# Side-chain replacements in a nanobody against a Bacillus glycosyltransferase

The starting design was a 117-residue nanobody, modelled against a glycosyltransferase family 2 protein from the Bacillus cereus group, possibly a single domain of it. All structures and outcomes described here were computed, not measured.

Target sequence: MDFMSIVIPLYNKEHYIKRAIKSILNQTIQNFEIIVIDDGSEDNGCNMVRSFQDPRIQLIQQKHSGVASARNRGIESARANIIAFLDADDEWRPTFLETICNLKKNILMVERMLQVMK

Starting nanobody: DVQLVESGGGVVQPGGSLRLSCVASGYISSDSGMGWYRQAPGKEREKVAHIFDNGSTNYADSAKGRFTISRDESKNTVYLQMNSLRPEDTAAYYCRAFEFYSGGDYWGQGTLVTVSS

Modelled complex:
């Protein structure tokens, strides 16, 4: 069972961030963490993130430095070797993570002789 | 098995302070987080605060600025310092520990906090 880190860079997306997080919480795969990197939002987005009861959701705030900086901060904070990115204004279908895991298993079966690290 | 034991609850006047403690009896993994939840009579259990293995914290709006979660170096004990207490903080307070990799999810039995004159 693969553990995944899901990174959401957040900047002034108060109207969308709840939808993005809910789409992850509704996944058929549940073995994950959610790392929201607030890139200096001035709206109510951080409070929307804080309203979730799920302990797998972590909010990390930084001074506004751009989406690439926020993504890098998320990678540095991630526990998992598998890191997926979701934009704060997007959402995933319920089977998105399951599909990724199944594709990874098929790739590993084919590449078994290539010596996969980790 | 991990067992969580809360302590520090009691009766306090409005404006007062309490410090809750929660001790894990057993091993929780180093990737774990710990937190506090509360349930007032007739209400659903709600998050108060979480602290993660990297020290970052997450507070409910009702707790922000008044409550402080902290965790000792052994990571077996979590604290909730509650200042400026109000009658609406009256609740049973529950400790929670969760392990990210294993999915372990543990709850304490709760400690009662009553804020009244």
């Amino acid at each position: 069972m693969d553990f995944m880190s899901i990174v959401i860079p957040l900047y002034n997306k108060e109207h969308y961030i709840k939808r993005a997080i809910k789409s992850i919480l509704n996944q058929t795969i549940q073995n994950f963490e959610i790392i929201v990197i607030d890139d200096g939002s001035e709206d109510n987005g951080c409070n929307m993130v804080r309203s979730f009861q799920d302990p797998r959701i972590q909010l990390i705030q930084q001074k506004h430095s751009g989406v690439a900086s926020a993504r890098n901060r998320g990678i540095e904070s991630a526990r998992a070797n598998i890191i997926a990115f979701l934009d704060a204004d997007d959402e995933w279908r319920p089977t998105f993570l399951e599909t990724i895991c199944n594709l990874k298993k098929n790739i590993l079966m084919v590449e078994r002789m290539l010596q996969v690290m980790k | 098995d991990v067992q969580l034991v809360e302590s520090g609850g009691g009766v306090v006047q409005p404006g007062g302070s309490l410090r809750l403690s929660c001790v894990a009896s057993g091993y929780i993994s180093s990737d774990s987080g710990m937190g506090w939840y509360r349930q007032a009579p007739g209400k659903e259990r709600e998050k108060v605060a979480h602290i993660f293995d990297n020290g970052s914290t997450n507070y409910a709006d009702s707790a922000k600025g008044r409550f402080t979660i902290s965790r000792d170096e052994s990571k077996n004990t979590v604290y909730l310092q509650m200042n400026s207490l109000r009658p609406e903080d009256t609740a049973a307070y529950y400790c929670r520990a969760f392990e990210f990799y294993s999915g372990g999810d543990y709850w304490g039995q709760g400690t009662l906090v009553t804020v009244s004159s």

Residues are numbered sequentially along each chain, not by an antibody scheme. The binder's H50 (CDR2), R96 and F98 (both CDR3) gathered around P55, in a target loop. In CDR2, F52 lay against the target's strand residues I57 and Q58, N54 and S56 hydrogen-bonded to Q58, and D53 formed a salt bridge with target R79. In CDR3, F100 and Y101 covered the target's F3 and R79, with F100 also reaching E33 and R56. Framework residues Y37 and K47 hydrogen-bonded to the target backbone between R50 and Q53.

Each design was compared with the working design, the best obtained up to that point.

## Y59H

The Y59H form was predicted to perform worse than the starting design. The binder's Y59, in CDR2, had only grazed target R50, and the variant had no reliable pose. So marginal a contact did not explain the loss.

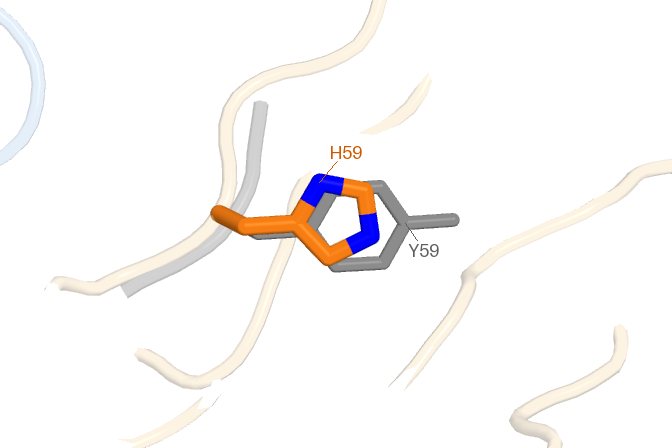
Y59H, with no target residue near enough to draw; in close-ups, old side chains are gray, new ones orange and target residues blue. These views use one predicted model apiece and draw its polar contacts as dashes; some don't hold up in repeat predictions, and the text doesn't count them.

## F52S and F100E

With F52S and F100E, the predicted grip on the target was looser than before, and no pose could be trusted. Both binder phenylalanines had supplied broad packing surfaces. Serine probably left the target strand uncovered, and glutamate may have been repelled by target E33, but the two effects could not be separated.

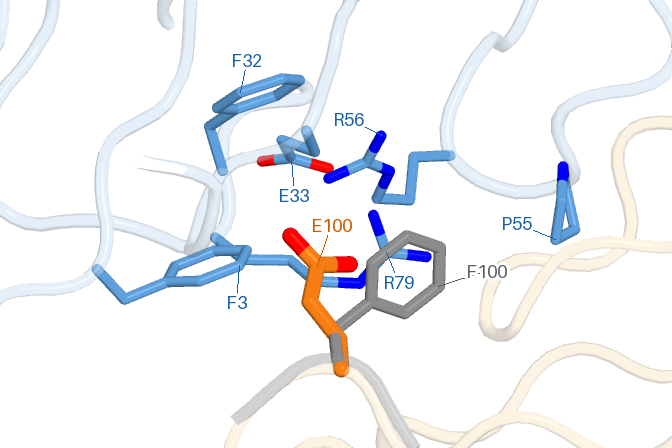
F100E overlaid on the earlier pose, with target F3, E33, R56 and R79.

## F98R and F100W

The model indicated that F98R with F100W weakened the interface. The variant's placement was uncertain. Arginine put a flexible, charged chain where a ring had met target P55, while tryptophan may have been too bulky beside target F3. Either could have been responsible.

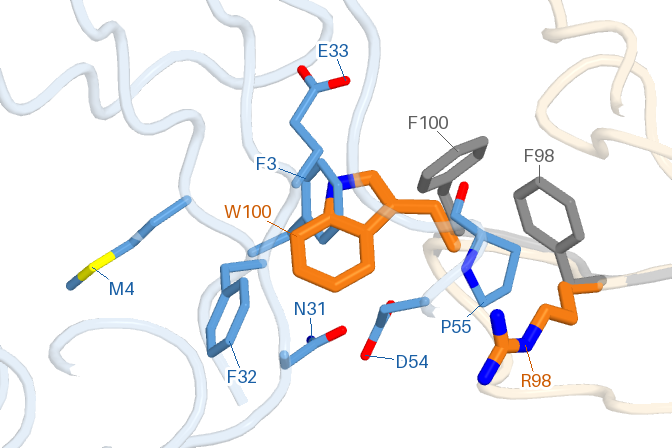
F98R and F100W overlaid on the earlier pose, with target F3, E33 and P55.

## S56V

Set against the starting design, the S56V variant was predicted to bind more tightly. This CDR2 position gave up its hydrogen bond to target Q58 and packed against I60, further along the strand. The nonpolar contact apparently outweighed the lost bond, and the variant became the working design.

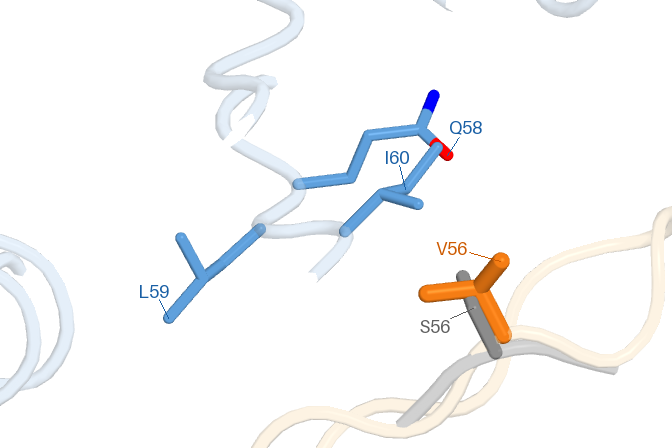
S56V beside target Q58, L59 and I60.

## D53Q, Y59W, R96I and F100V

The form carrying D53Q, Y59W, R96I and F100V performed far worse than the working design in the prediction, with no dependable pose. It removed the charge paired with target R79, altered a contact with P55, shrank the side chain over F3 and enlarged the one near R50. No single cause could be assigned.

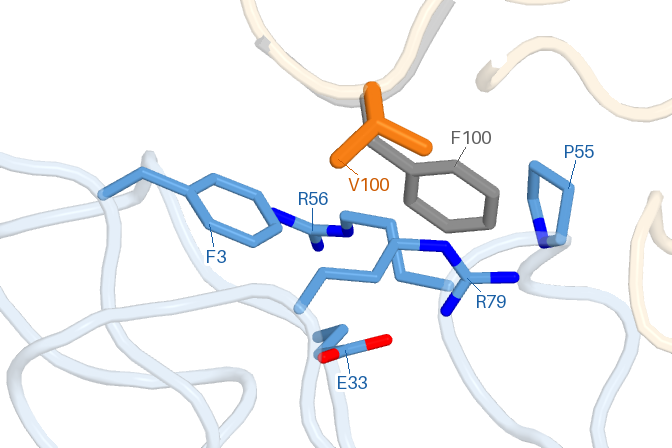
F100V overlaid on the earlier pose, with target F3, E33, R56 and R79.

## D31N, G33A, D53N and V56A

After D31N, G33A, D53N and V56A, the computed grip was far looser, and the binder's position was unresolved. Its CDR1 residues D31 and G33 had made no steady contact. The likelier causes were therefore the neutralized salt bridge to target R79 and the shortened side chain facing I60.

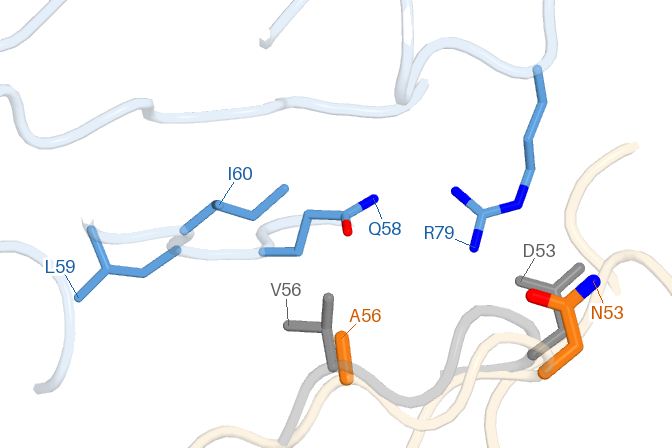
D53N and V56A overlaid on the earlier pose, with target Q58, I60 and R79.

## F98V

According to the model, F98V alone greatly weakened the interface and left no convincing pose. Aromatic faces stack well against proline rings, and a short, branched valine probably could not reproduce that fit to target P55.

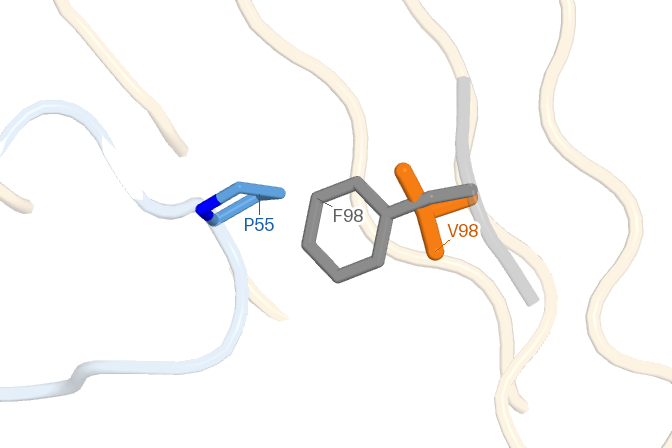
F98V overlaid on the earlier pose, with target P55.

## D53Q and F100D

Relative to the working design, the D53Q and F100D variant was expected to bind far more weakly. Its pose was unreliable. Both original residues had engaged target R79, one by charge and one by packing. The new aspartate evidently did not compensate, although neither replacement was isolated.

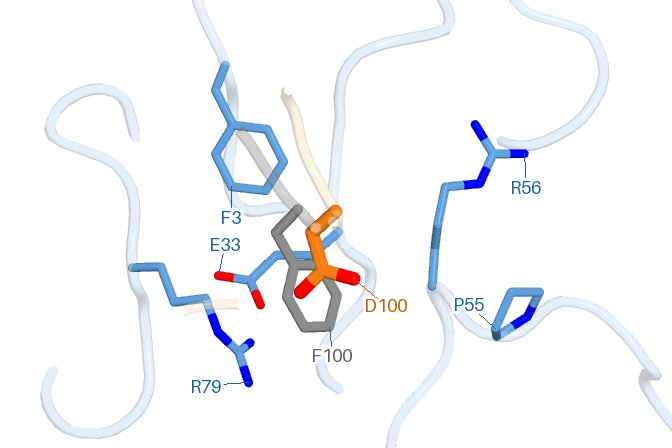
F100D overlaid on the earlier pose, with target F3, E33, R56 and R79.

## R96V and F98I

The R96V and F98I form was predicted to perform far worse, without a settled pose. Both binder positions had packed against target P55. As with F98V, branched aliphatic side chains seemed poor substitutes, suggesting that shape mattered more than hydrophobicity alone.

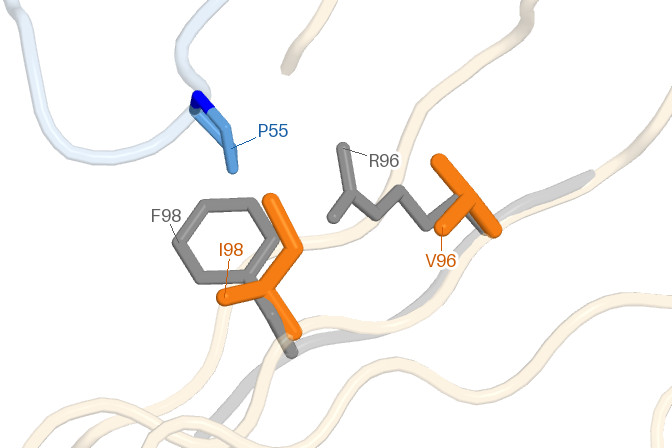
R96V and F98I overlaid on the earlier pose, with target P55.

## H50Y

The H50Y variant's modelled grip was far looser than before, and no credible pose emerged. The binder's histidine had rested against target P55. Tyrosine kept an aromatic ring but was longer, and may have crowded the target loop.

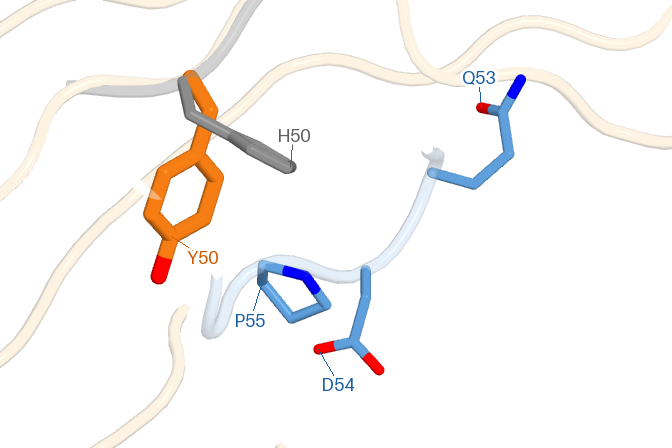
H50Y overlaid on the earlier pose, with target Q53, D54 and P55.

## F98L

The model found that F98L severely weakened the interface, again leaving the pose uncertain. Leucine approaches phenylalanine in size and hydrophobicity but has no flat face. The result supported the inference that target P55 favored a ring here.

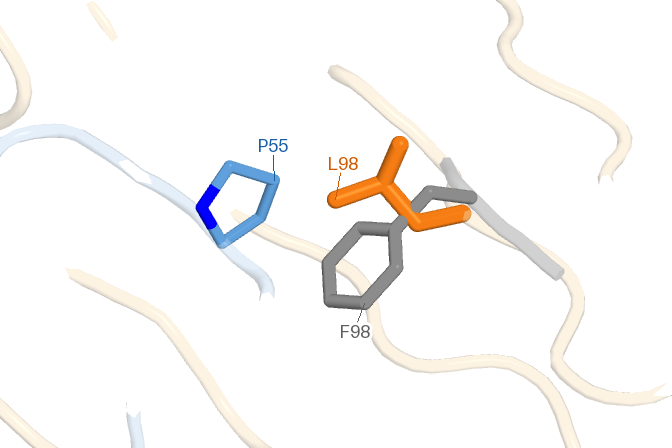
F98L overlaid on the earlier pose, with target P55.

## F52H

Compared with the working design, F52H was predicted to bind far more weakly and could not be placed with confidence. The binder's F52 had packed against target Q58. Histidine's smaller, more polar ring probably covered the strand less well.

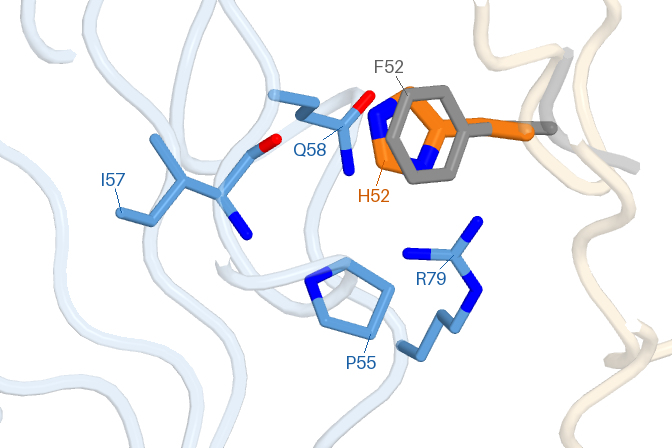
F52H overlaid on the earlier pose, with target P55, I57, Q58 and R79.

## V56N

The V56N form was predicted to outperform the working design. In place of valine's contact with target I60, asparagine packed against Q58 and hydrogen-bonded to both Q58 and the backbone of L59. Its amide, both donor and acceptor, appeared to suit this strand better than serine or valine. Elsewhere, binder F52 gained contact with target I57, while H50 lost contact with P55. The replacement was carried forward.

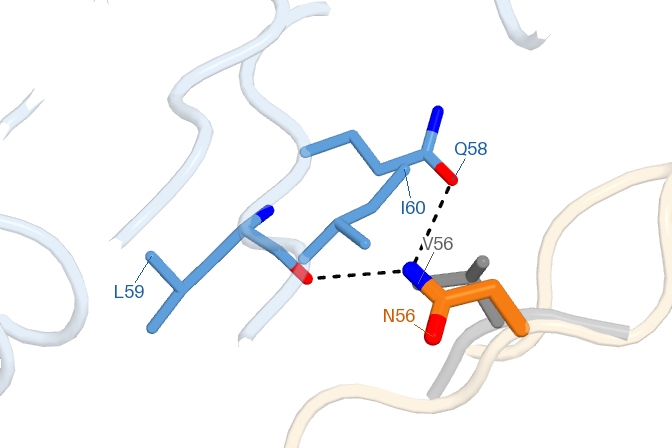
V56N beside target Q58, L59 and I60.

## D31N, G33A, F98Y and Y101R

With D31N, G33A, F98Y and Y101R, the computed grip was tighter than before. Binder position 31 still only brushed target R79, and A33 came lightly against P55. Y98 preserved the ring's packing against target P55 and R56. R101 lost the tyrosine's packing against R79, but kept the contact with F3 and the hydrogen bond to the R79 backbone, while its own backbone bonded to target N31.

Binder H50 returned to P55, and K47 gained packing against target Q53 and a bond to the R50 backbone, whereas F100 lost contact with R56. The improvement could not be credited to any one replacement, and all four entered the working design.

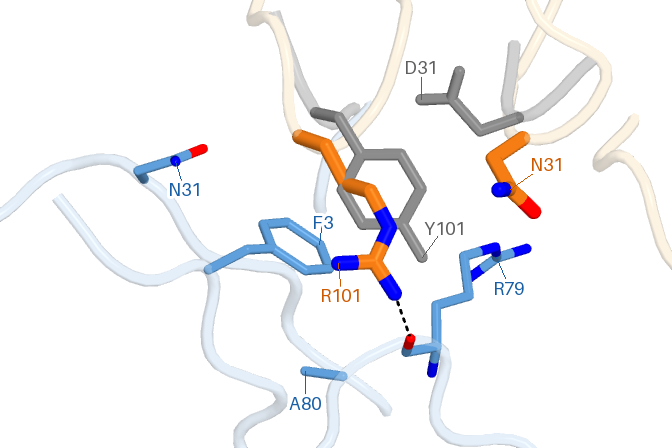
D31N and Y101R beside target F3, N31, R79 and A80.

## F52Y

In the model, F52Y left the interface about as strong as before. Tyrosine kept the packing against target Q58 and added hydrogen bonds to the backbone of P55 and I57. These may only have repaid the cost of removing water from the hydroxyl. The working design retained F52.

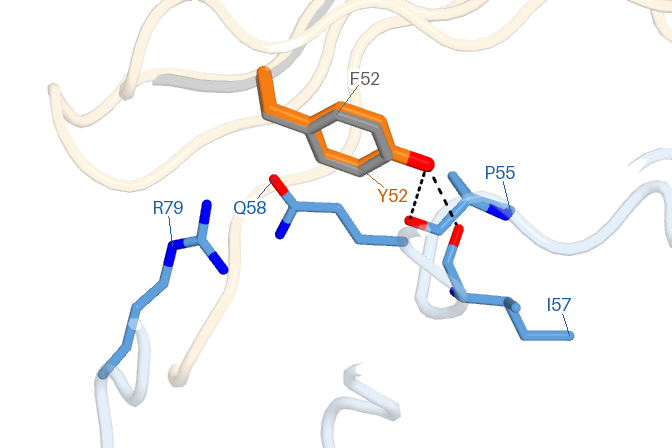
F52Y beside target P55, I57, Q58 and R79.

## D53N

Versus the working design, the D53N variant was predicted to bind more weakly. The salt bridge with target R79 gave way to a glancing contact. Because asparagine is nearly the same shape as aspartate, the negative charge was probably what mattered, and D53 was kept.

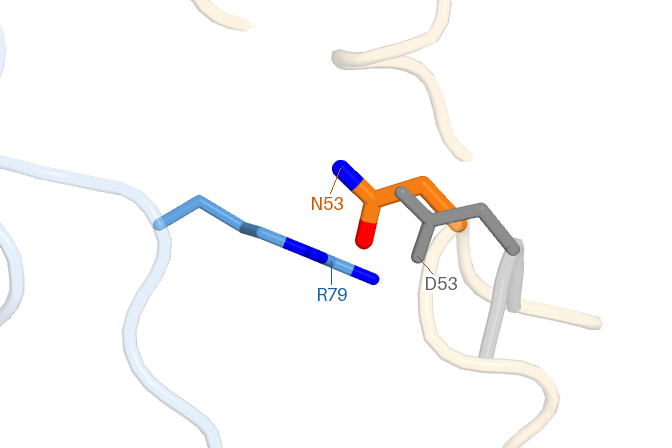
D53N beside target R79.

## S29F and A33V

The S29F and A33V form performed better than the working design in the prediction. In CDR1, valine packed against target P55, which alanine had only skimmed, and in CDR3, F100 regained target R56. Binder position 29 made no steady contact before or after. Fuller enclosure of the proline was a plausible cause, though an indirect effect of F29 could not be excluded. Both replacements were kept.

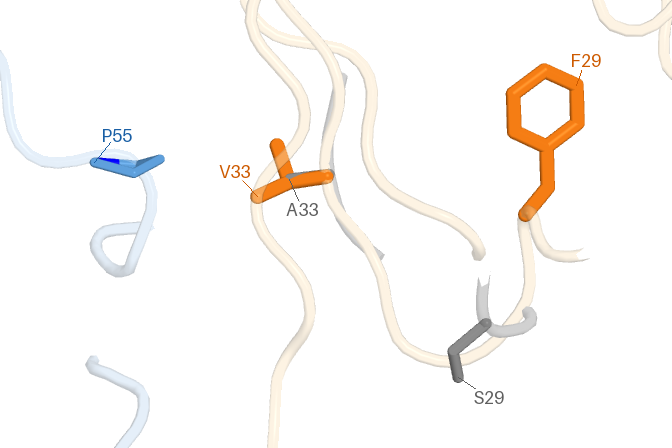
S29F and A33V, with target P55.

## The final design

The best design overall carried S29F, D31N, G33V, S56N, F98Y and Y101R. It was predicted to bind far better than the starting design, with a confidently modelled interface.

Final nanobody: DVQLVESGGGVVQPGGSLRLSCVASGYIFSNSVMGWYRQAPGKEREKVAHIFDNGNTNYADSAKGRFTISRDESKNTVYLQMNSLRPEDTAAYYCRAYEFRSGGDYWGQGTLVTVSS

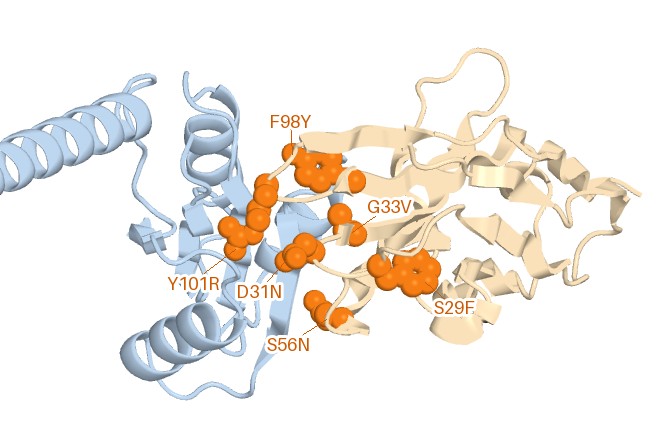
The final complex, with the target pale blue, the binder pale orange and side chains differing from the start as orange spheres.

## What the predictions favored

The interface centered on target P55, enclosed by binder V33, H50, R96 and Y98. The predictions favored an aromatic ring at position 98 and histidine over tyrosine at 50. Along the target strand, they favored phenylalanine or tyrosine at binder position 52 and asparagine at 56, with binder N54 and N58 also bonding to target Q58 and L59, respectively.

Target R79 was best matched by a negative charge at binder position 53. Binder F100 and R101 covered the patch around target F3, and framework Y37 and K47 held the neighboring target backbone near Q53. Every design that replaced R96 or F100 fared worse, though always alongside other changes. The clearest changes to avoid, on these predictions, were valine or leucine at binder position 98, histidine at 52 or 59, tyrosine at 50 and loss of the charge at 53.